The target is mycothiol acetyltransferase, from the Terrabacteria group.

Target sequence: MKTGCEYRIRPFVDADHSWAAALLTEYWGSCVIATRGRLVDAMSLPALVAVDGGGDESVGLVTYEMRSDECEIVTLNSLRPREGIGRALLTAVMGRAREAGASRVWLITTNDNVPAIRFYQGAGFRIVAIHRDAVTAARRLKPEIPLFGEGGTPIKDEIELELKVGL

Starting binder, a 68-residue minibinder: VRVVGVNDPDFRVEAREVEYEGKRYTIVFIDYENPFGFERRRNIAVPAGTRIASARLQDKILTIRLEQ

Predicted starting complex, target first:
Amino acid sequence: MKTGCEYRIRPFVDADHSWAAALLTEYWGSCVIATRGRLVDAMSLPALVAVDGGGDESVGLVTYEMRSDECEIVTLNSLRPREGIGRALLTAVMGRAREAGASRVWLITTNDNVPAIRFYQGAGFRIVAIHRDAVTAARRLKPEIPLFGEGGTPIKDEIELELKVGL
Amino acid sequence: VRVVGVNDPDFRVEAREVEYEGKRYTIVFIDYENPFGFERRRNIAVPAGTRIASARLQDKILTIRLEQ
């Protein structure tokens, strides 16, 4: 039970920089993310931080990019699984996308990342495309992308999920 | 191979042979607790027949020596 503990979602600030860089490097090998044939420096994007209200501890990060009438979630990380941090960050990004007039929020994950697929589908996202061999192609831009995921599954495809924003 | 920020001496390292698209690999799996207190499994694909020679944690750095 989480009585007396609540998470605040706030904008990223300069004081978060070293923490966020370390987090992204731990999860992704660097702050540079390969997505849909592009390299994106996640540290240059708008970001939101989840903070444990009781201790001012940063416990989650989402980076996103507003382009035209779309919002891409580039990275989303929760340091305390199953405590609703990911959902809170996602809800906040949906709000930002709505304020900016975006028609959809979307993301790319890989074929091996079943937990991410489950999380986003549980939040109402739908798979709208499977970009076969896109990860194989992405290794030309970011050769350090591993061949195999955590379960030994070859990482080959990008899976695109979206949630449409407000009619 | 060096993994920085290993907090817990209860790490695990293992190797598994796999075949993918007609080529053989050894996958070295590394399970550890990172500095954020989060359990991670990382893996490294290396040439088939590679063995784990040793694994040592010192000063939060896990050093895994591999040999063919």
């Amino acid at each position: 039970m989480k009585t007396g503990c609540e998470y605040r979602i706030r904008p990223f600030v300069d004081a978060d920089h070293s923490w966020a860089a370390a987090l992204l490097t731990e999860y992704w090998g660097s702050c540079v993310i390969a997505t849909r044939g592009r390299l994106v420096d996640a540290m240059s994007l708008p970001a939101l931080v989840a903070v444990d209200g009781g201790g001012d501890e940063s416990v989650g990060l989402v980076t996103y990019e507003m382009r035209s009438d779309e919002c891409e979630i580039v990275t989303l990380n929760s340091l305390r699984p199953r405590e609703g941090i990911g959902r809170a960050l996602l809800t906040a990004v949906m709000g930002r996308a709505r304020e900016a007039g975006a028609s959809r929020v979307w993301l790319i994950t890989t074929n091996d990342n079943v937990p991410a697929i489950r999380f986003y589908q549980g939040a109402g996202f739908r798979i709208v495309a499977i970009h076969r061999d896109a990860v194989t192609a992405a290794r030309r831009l970011k050769p350090e992308i591993p061949l195999f995921g955590e379960g030994g599954t070859p990482i080959k495809d990008e899976i695109e999920l979206e949630l449409k924003v407000g009619l | 191979v060096r993994v920085v920020g290993v907090n817990d001496p209860d790490f695990r390292v293992e190797a598994r042979e796999v075949e993918y698209e007609g080529k053989r690999y050894t996958i070295v799996f590394i399970d550890y607790e990172n500095p954020f207190g989060f359990e991670r499994r990382r893996n490294i694909a290396v040439p088939a027949g590679t063995r784990i020679a040793s694994a040592r944690l010192q000063d939060k750095i896990l050093t895994i020596r591999l040999e063919q």

Every structure and binding effect described here is a computer prediction; none has been measured in a laboratory.

## Trial 1: N34V + F38M + R41H

According to the prediction, N34V + F38M + R41H makes the binder worse at holding the target, so the baseline stays the starting design. There, the binder's Asn34 (strand 3) hydrogen-bonds to and packs against the target's Glu26, Phe38 (strand 4) packs on Pro81, and Arg41 (strand 4) lies against Glu150. The triple candidate has no reliable modelled pose, so its new contacts are unknown. Valine cannot replace asparagine's hydrogen bond, which may contribute, but the three swaps are not separated.

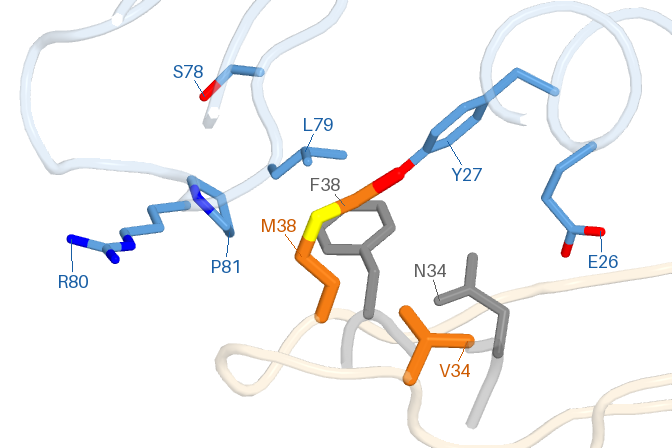
Close-up of F38M and N34V, with the old side chains gray, the new ones orange, and target residues Glu26, Tyr27, Ser78, Leu79, Arg80 and Pro81 blue. Here and below, any dashes link polar atoms that lie close in one sampled model; only those that persist from model to model count as bonds in the text.

## Trial 2: Y25W

QC pass, swap Y25W, predicted affinity flag: up. The candidate becomes the new baseline. Residue 25 sits on strand 3 of the binder, where Tyr25 packs on the target's loop residues Leu147 and Phe148. Trp25 touches the same two. A likely reason for the gain is tryptophan's larger aromatic surface against these greasy neighbors. Elsewhere, the binder's Tyr32 now packs on Glu26, and Phe38 on Leu79 and Arg80.

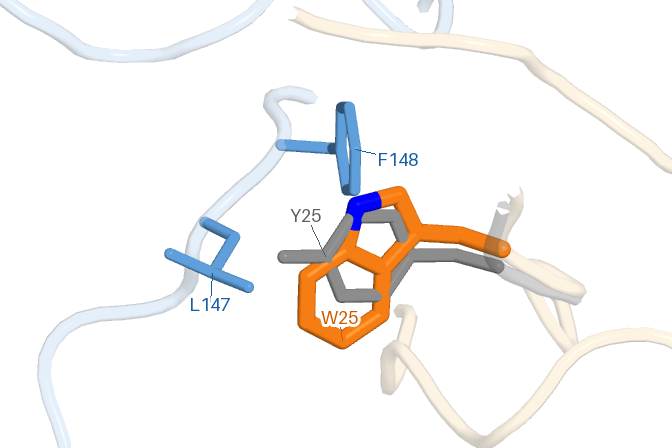
Close-up of Y25W beside target residues Leu147 and Phe148.

## Trial 3: Y20K + F38W + N43F

The predicted binding outcome for Y20K + F38W + N43F, with the baseline as the point of comparison, is a large loss; the baseline is kept. Three contact positions change at once. Tyr20 (strand 2) packs on the target's Phe148, Pro154 and Lys156; Phe38 packs on Leu79 and Arg80; Asn43 (strand 4) hydrogen-bonds to the backbone of Phe148 and Gly149 and packs on Phe148. The model does not settle on a trustworthy pose for the candidate. One plausible problem is charge, since Lys20 would bring a positive group toward the target's Lys156, but the shares of the three swaps cannot be told apart.

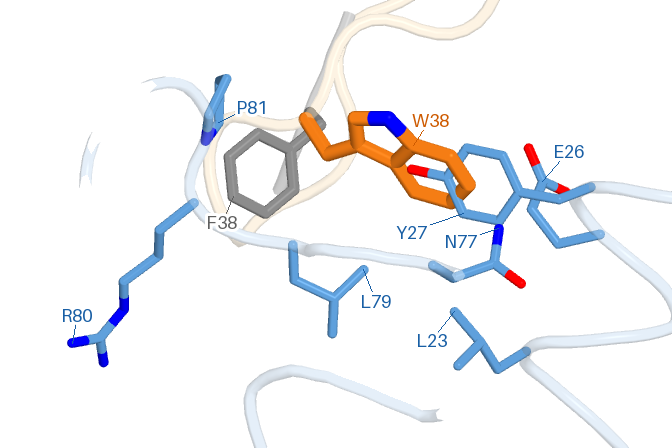
Close-up of F38W, the variant laid onto the earlier design's pose, with target residues Leu23, Glu26, Tyr27, Asn77, Leu79, Arg80 and Pro81.

## Trial 4: Y20F

Predicted binding after Y20F is worse than that of the baseline, which therefore stands. This swap isolates position 20 and removes just the tyrosine's hydroxyl. Phe20 still packs on the target's Phe148, Pro154 and Lys156, so its own contacts do not explain the loss. The one recorded change is remote: the binder's Tyr32 no longer packs on Glu26. The missing polar group may matter, though no hydrogen bond from Tyr20 is modelled in this baseline.

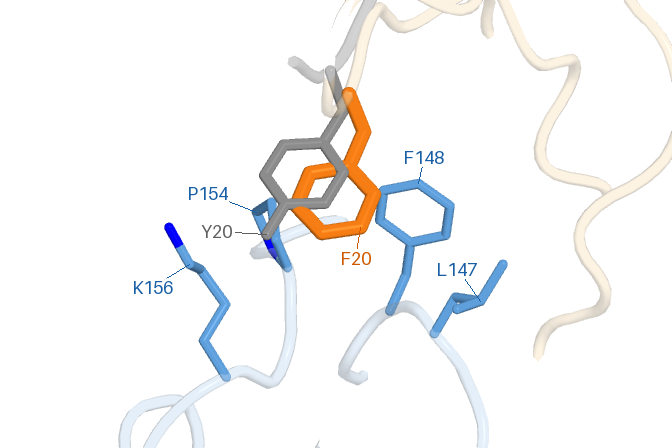
Close-up of Y20F with target residues Leu147, Phe148, Pro154 and Lys156.

## Trial 5: Y20E

The Y20E variant: drop; it is predicted to bind the target worse, and the baseline does not move. Glu20 gains a salt bridge with the target's Lys156 and still packs on Phe148 and Pro154. The binder's Asn43, meanwhile, stops packing on Phe148. The new charge pair evidently does not compensate in the model, perhaps because glutamate lacks tyrosine's aromatic ring.

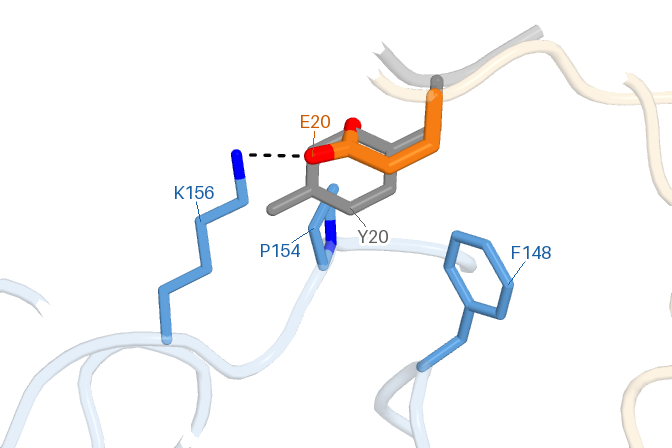
Close-up of Y20E with target residues Phe148, Pro154 and Lys156.

## Trial 6: W25G + N43V

W25G + N43V probably impairs binding, and by a wide margin in the prediction; the baseline remains. Trp25 packs on the target's Leu147 and Phe148, while Asn43 holds the backbone of Phe148 and Gly149 through hydrogen bonds. No dependable pose emerges for the candidate. Glycine has no side chain to pack with, and valine's cannot hydrogen-bond, so either swap could plausibly hurt; the pair does not say which dominates.

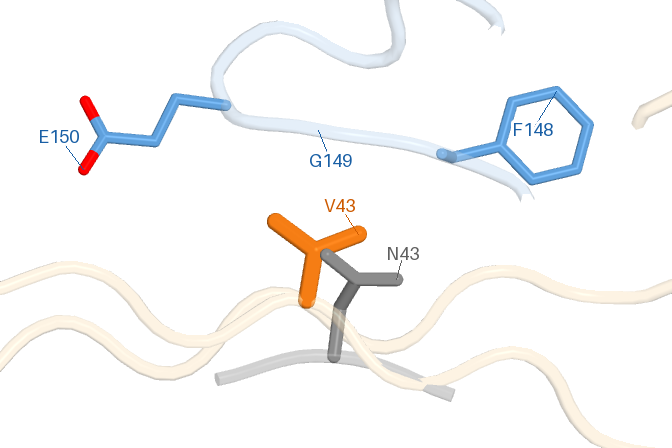
Close-up of N43V with target residues Phe148, Gly149 and Glu150.

## Trial 7: V4E + V18S

According to the prediction, V4E + V18S makes the binder better at holding the target, and both swaps enter the baseline. Val4 (strand 1) only grazes the target's Glu26, and Glu4 has no lasting contact. On strand 2, Ser18 packs on Phe148 as Val18 did. The larger change is at the binder's Tyr20, which now hydrogen-bonds to the target's Arg139 and to the backbone of Ile155, and also packs on Leu147.

Some contacts disappear: Tyr32 with Glu26, Asn34's hydrogen bond to Tyr27, and Phe38 with Arg80. The new polar contacts of Tyr20 may outweigh these, but the gain cannot be assigned to either swap alone.

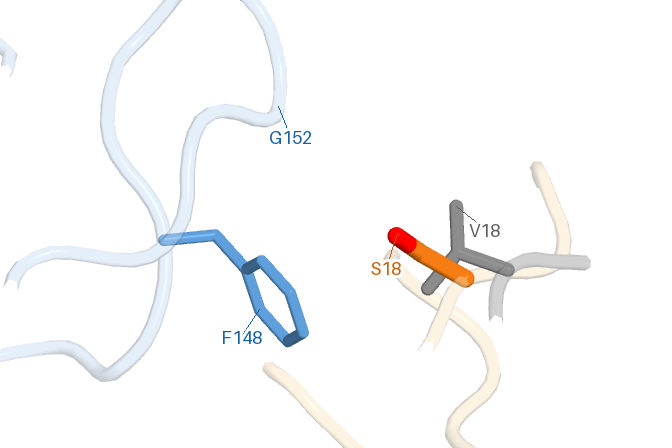
Close-up of V18S with target residues Phe148 and Gly152.

## Trial 8: R41H + N43F

QC pass, swaps R41H + N43F, predicted affinity flag: down, and steeply. The baseline is unchanged. Arg41 makes only slight contact with the target's Glu150, and His41 makes none that lasts. Phe43 packs on Phe148, Gly149 and Glu150, more neighbors than Asn43 packs on, but gives up the hydrogen bonds to the backbone of Phe148 and Gly149. Elsewhere, Ile27 gains packing on Gly152 and Phe38 on Leu23. Losing those hydrogen bonds is a reasonable explanation, with the caution that R41H came along too.

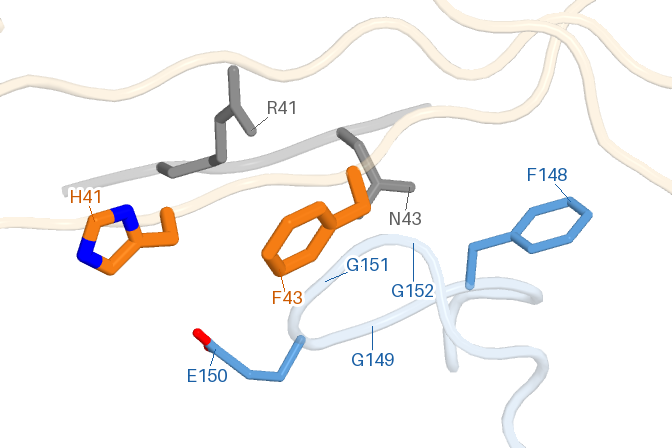
Close-up of N43F and R41H with target residues Phe148, Gly149, Glu150, Gly151 and Gly152.

## Trial 9: S18V + W25Y + E39L

The predicted binding outcome for S18V + W25Y + E39L, with the baseline as the point of comparison, is a loss, and none of the swaps is kept. Val18 still packs on the target's Phe148, and Tyr25 on Leu147 and Phe148. Residue 39 (strand 4) has no steady target contact either way. What disappears is Tyr20's set of newer contacts: the hydrogen bonds to Arg139 and the Ile155 backbone, and the packing on Leu147. Asn34 regains its hydrogen bond to Tyr27, and Phe38 its packing on Arg80. The lost polar contacts may explain the result, but the responsible swap is not identified.

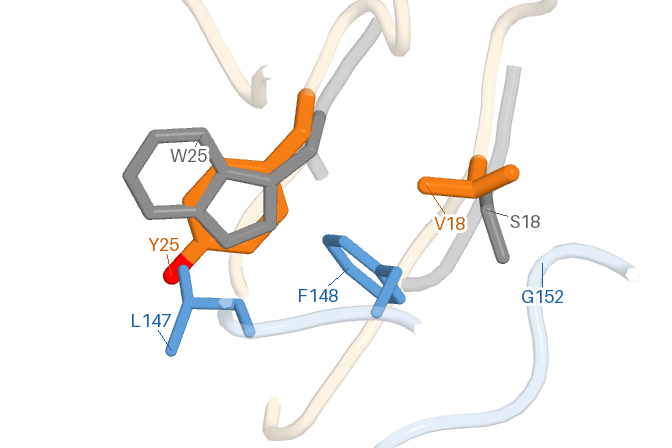
Close-up of W25Y and S18V with target residues Leu147, Phe148 and Gly152.

## Trial 10: W25F

Predicted binding after W25F is worse than that of the baseline, so Trp25 stays. The swap is tested alone. Phe25 still packs on the target's Leu147 and Phe148, but the binder's Ala45 loses its contact with Leu147. Phenylalanine is aromatic too, only smaller, so reduced size is the likely handicap.

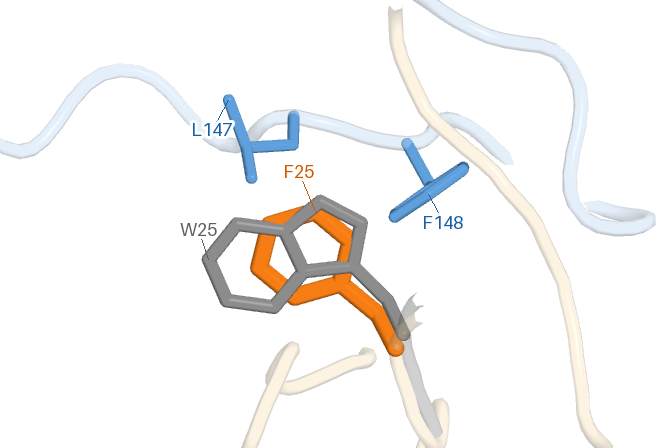
Close-up of W25F with target residues Leu147 and Phe148.

## Trial 11: A45L

The A45L variant: drop; it is predicted to bind the target far worse, and the baseline holds. Ala45, on strand 4, packs on the target's Leu147 and Phe148, and Leu45 touches both as well. Phe29 even gains packing on Gly151. Asn43, however, no longer packs on Phe148. The bulkier side chain may crowd a spot that suits a small one.

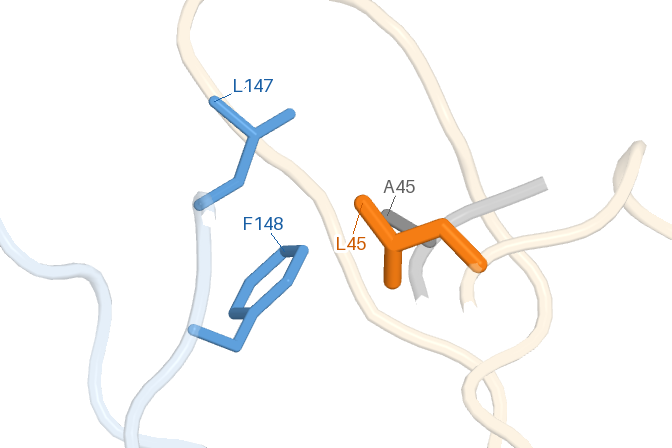
Close-up of A45L with target residues Leu147 and Phe148.

## Trial 12: F29M + F36H + A45P

F29M + F36H + A45P probably impairs binding, with a large predicted drop, and the baseline carries on as before. Phe29 (strand 3) packs on the target's Gly152. Phe36, in a loop, packs on Trp19, Ala22, Leu23, Glu26 and Leu79. Ala45 packs on Leu147 and Phe148. The candidate's pose is too uncertain to read contacts from. Histidine is more polar than phenylalanine and so a poorer match for a mostly greasy pocket, but this trial cannot separate that from the other two swaps.

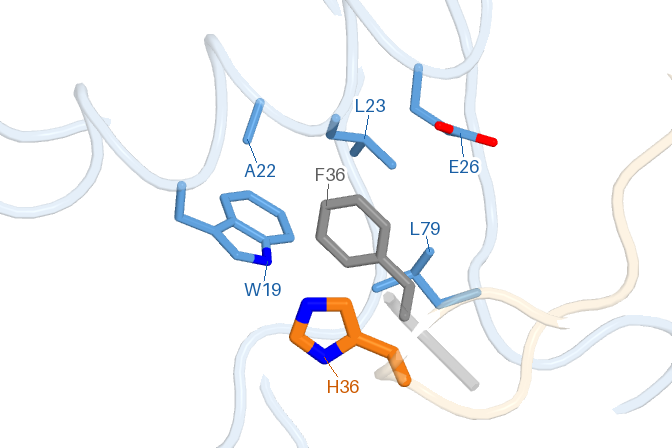
Close-up of F36H, the variant laid onto the earlier design's pose, with target residues Trp19, Ala22, Leu23, Glu26 and Leu79.

## Trial 13: E19Y + F38Y

According to the prediction, E19Y + F38Y makes the binder about as good at holding the target as before, so neither swap is adopted. Residue 19 (strand 2) only brushes the target's Phe148 and Pro154, as glutamate or as tyrosine. Tyr38 packs on Tyr27 and Leu79 just as Phe38 does. Binder Glu21 gains a salt bridge with the target's Lys156, without a visible overall benefit. Largely unchanged contacts fit a flat result.

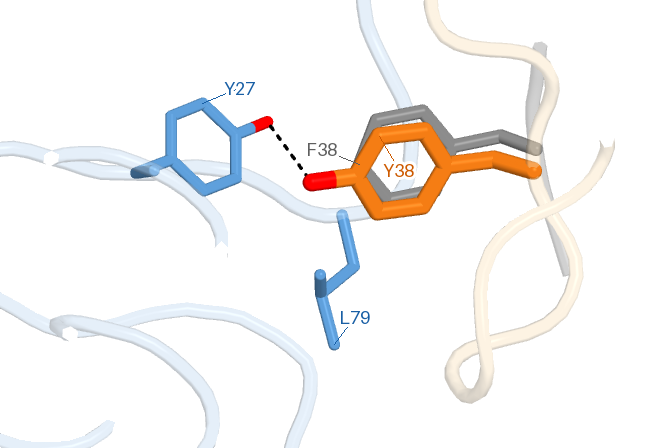
Close-up of F38Y with target residues Tyr27 and Leu79.

## Trial 14: Y20V + F36Y + F38W

QC pass, swaps Y20V + F36Y + F38W, predicted affinity flag: down, again by a large step. The baseline is retained. Tyr20 now has much to lose: hydrogen bonds to the target's Arg139 and the Ile155 backbone, plus packing on Leu147, Phe148, Pro154 and Lys156. Phe36 and Phe38 are contact residues too. The modelled pose is unreliable. Valine offers neither a ring nor a hydroxyl, which probably hurts, though the other swaps may share the blame.

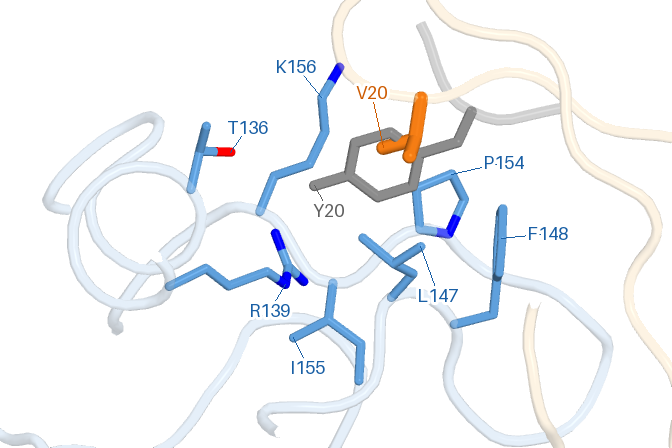
Close-up of Y20V with target residues Thr136, Arg139, Leu147, Phe148, Pro154, Ile155 and Lys156.

## Trial 15: E33R + F38N + G49D

The predicted binding outcome for E33R + F38N + G49D, with the baseline as the point of comparison, is a gain, and all three swaps are carried forward. Residues 33 (strand 3) and 49 (loop) have no steady target contact before or after. At position 38, packing on the target's Tyr27 and Leu79 gives way to hydrogen bonds to Tyr27 and to the Leu79 backbone. Tyr32 again packs on Glu26, and Asn34 hydrogen-bonds to Tyr27. Asn38's polar contacts are a plausible source of the gain, but the three swaps were never tried separately.

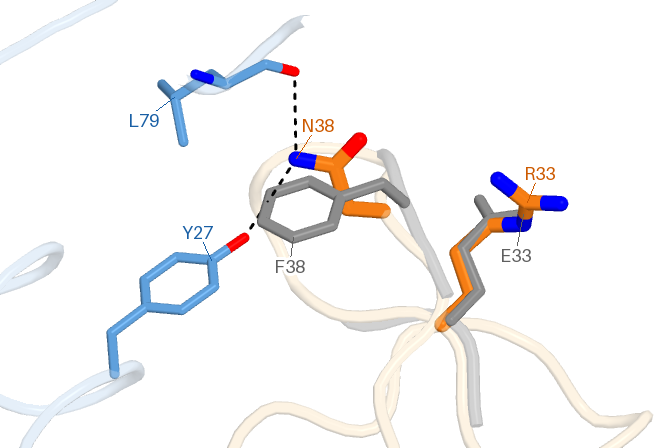
Close-up of F38N and E33R with target residues Tyr27 and Leu79.

## Trial 16: P35E + L57I

Predicted binding after P35E + L57I is on par with that of the baseline, which stays in place. Pro35, in a loop, barely meets the target's Glu26, and Glu35 has no steady contact. Residue 57, on strand 5, has none in either form. With so little at the interface altered, a flat result is unsurprising.

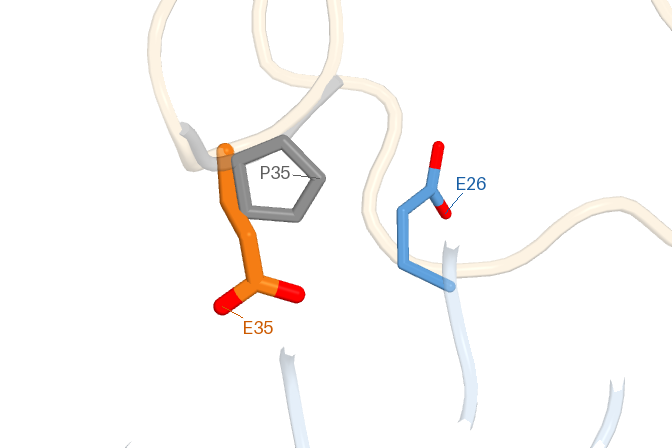
Close-up of P35E with target residue Glu26.

## Trial 17: R51K + I61E

The R51K + I61E variant: no gain, no loss in predicted binding, and the baseline is left as it is. Residues 51 (strand 5) and 61 (strand 6) have no steady target contact before or after. R51K also preserves the positive charge.

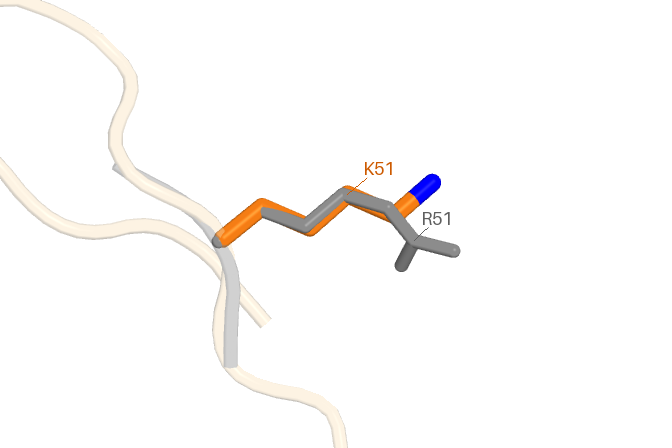
Close-up of R51K, with no target residue close enough to be drawn.

## The final design

The overall best is the candidate from Trial 15, predicted to bind far better than the starting design. It carries V4E + V18S + Y25W + E33R + F38N + G49D.

Final binder: VRVEGVNDPDFRVEARESEYEGKRWTIVFIDYRNPFGNERRRNIAVPADTRIASARLQDKILTIRLEQ

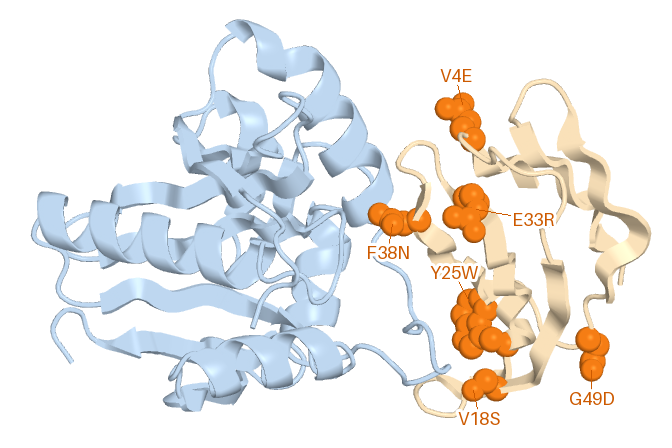
The whole final complex, with the target pale blue, the binder pale orange, and the side chains that differ from the start shown as orange spheres.

## What this target wants from a binder

The predictions favor a broad aromatic side chain at position 25, against the target's Leu147 and Phe148. Tryptophan beats tyrosine and phenylalanine in the single swaps. Position 20 favors tyrosine, which combines a ring with a hydroxyl: phenylalanine and glutamate each do worse alone, and lysine and valine appear only in failing combinations.

Position 43 seems to want asparagine, which hydrogen-bonds to the backbone of Phe148 and Gly149. Phenylalanine and valine fare badly there, though always with other swaps. Position 45 favors a small alanine; leucine alone is strongly unfavorable.

On the helix side, Phe36 fills a largely greasy pocket, and both of its replacements sit in failed combinations. Position 38 is more tolerant: tyrosine is neutral alongside E19Y, and asparagine belongs to a gaining trio. Serine at 18 arrives with a gain, but its own share is unknown. Arg40, which pairs with the target's Glu26, and Arg16, which hydrogen-bonds to the Gly151 backbone, are never tested; keeping them is sensible caution.

What to avoid, then, is extra bulk at 45, loss of the ring or hydroxyl at 20, and trading Asn43's hydrogen bonds for greasy packing. Swaps far from the target, as in Trial 17, are predicted to change little.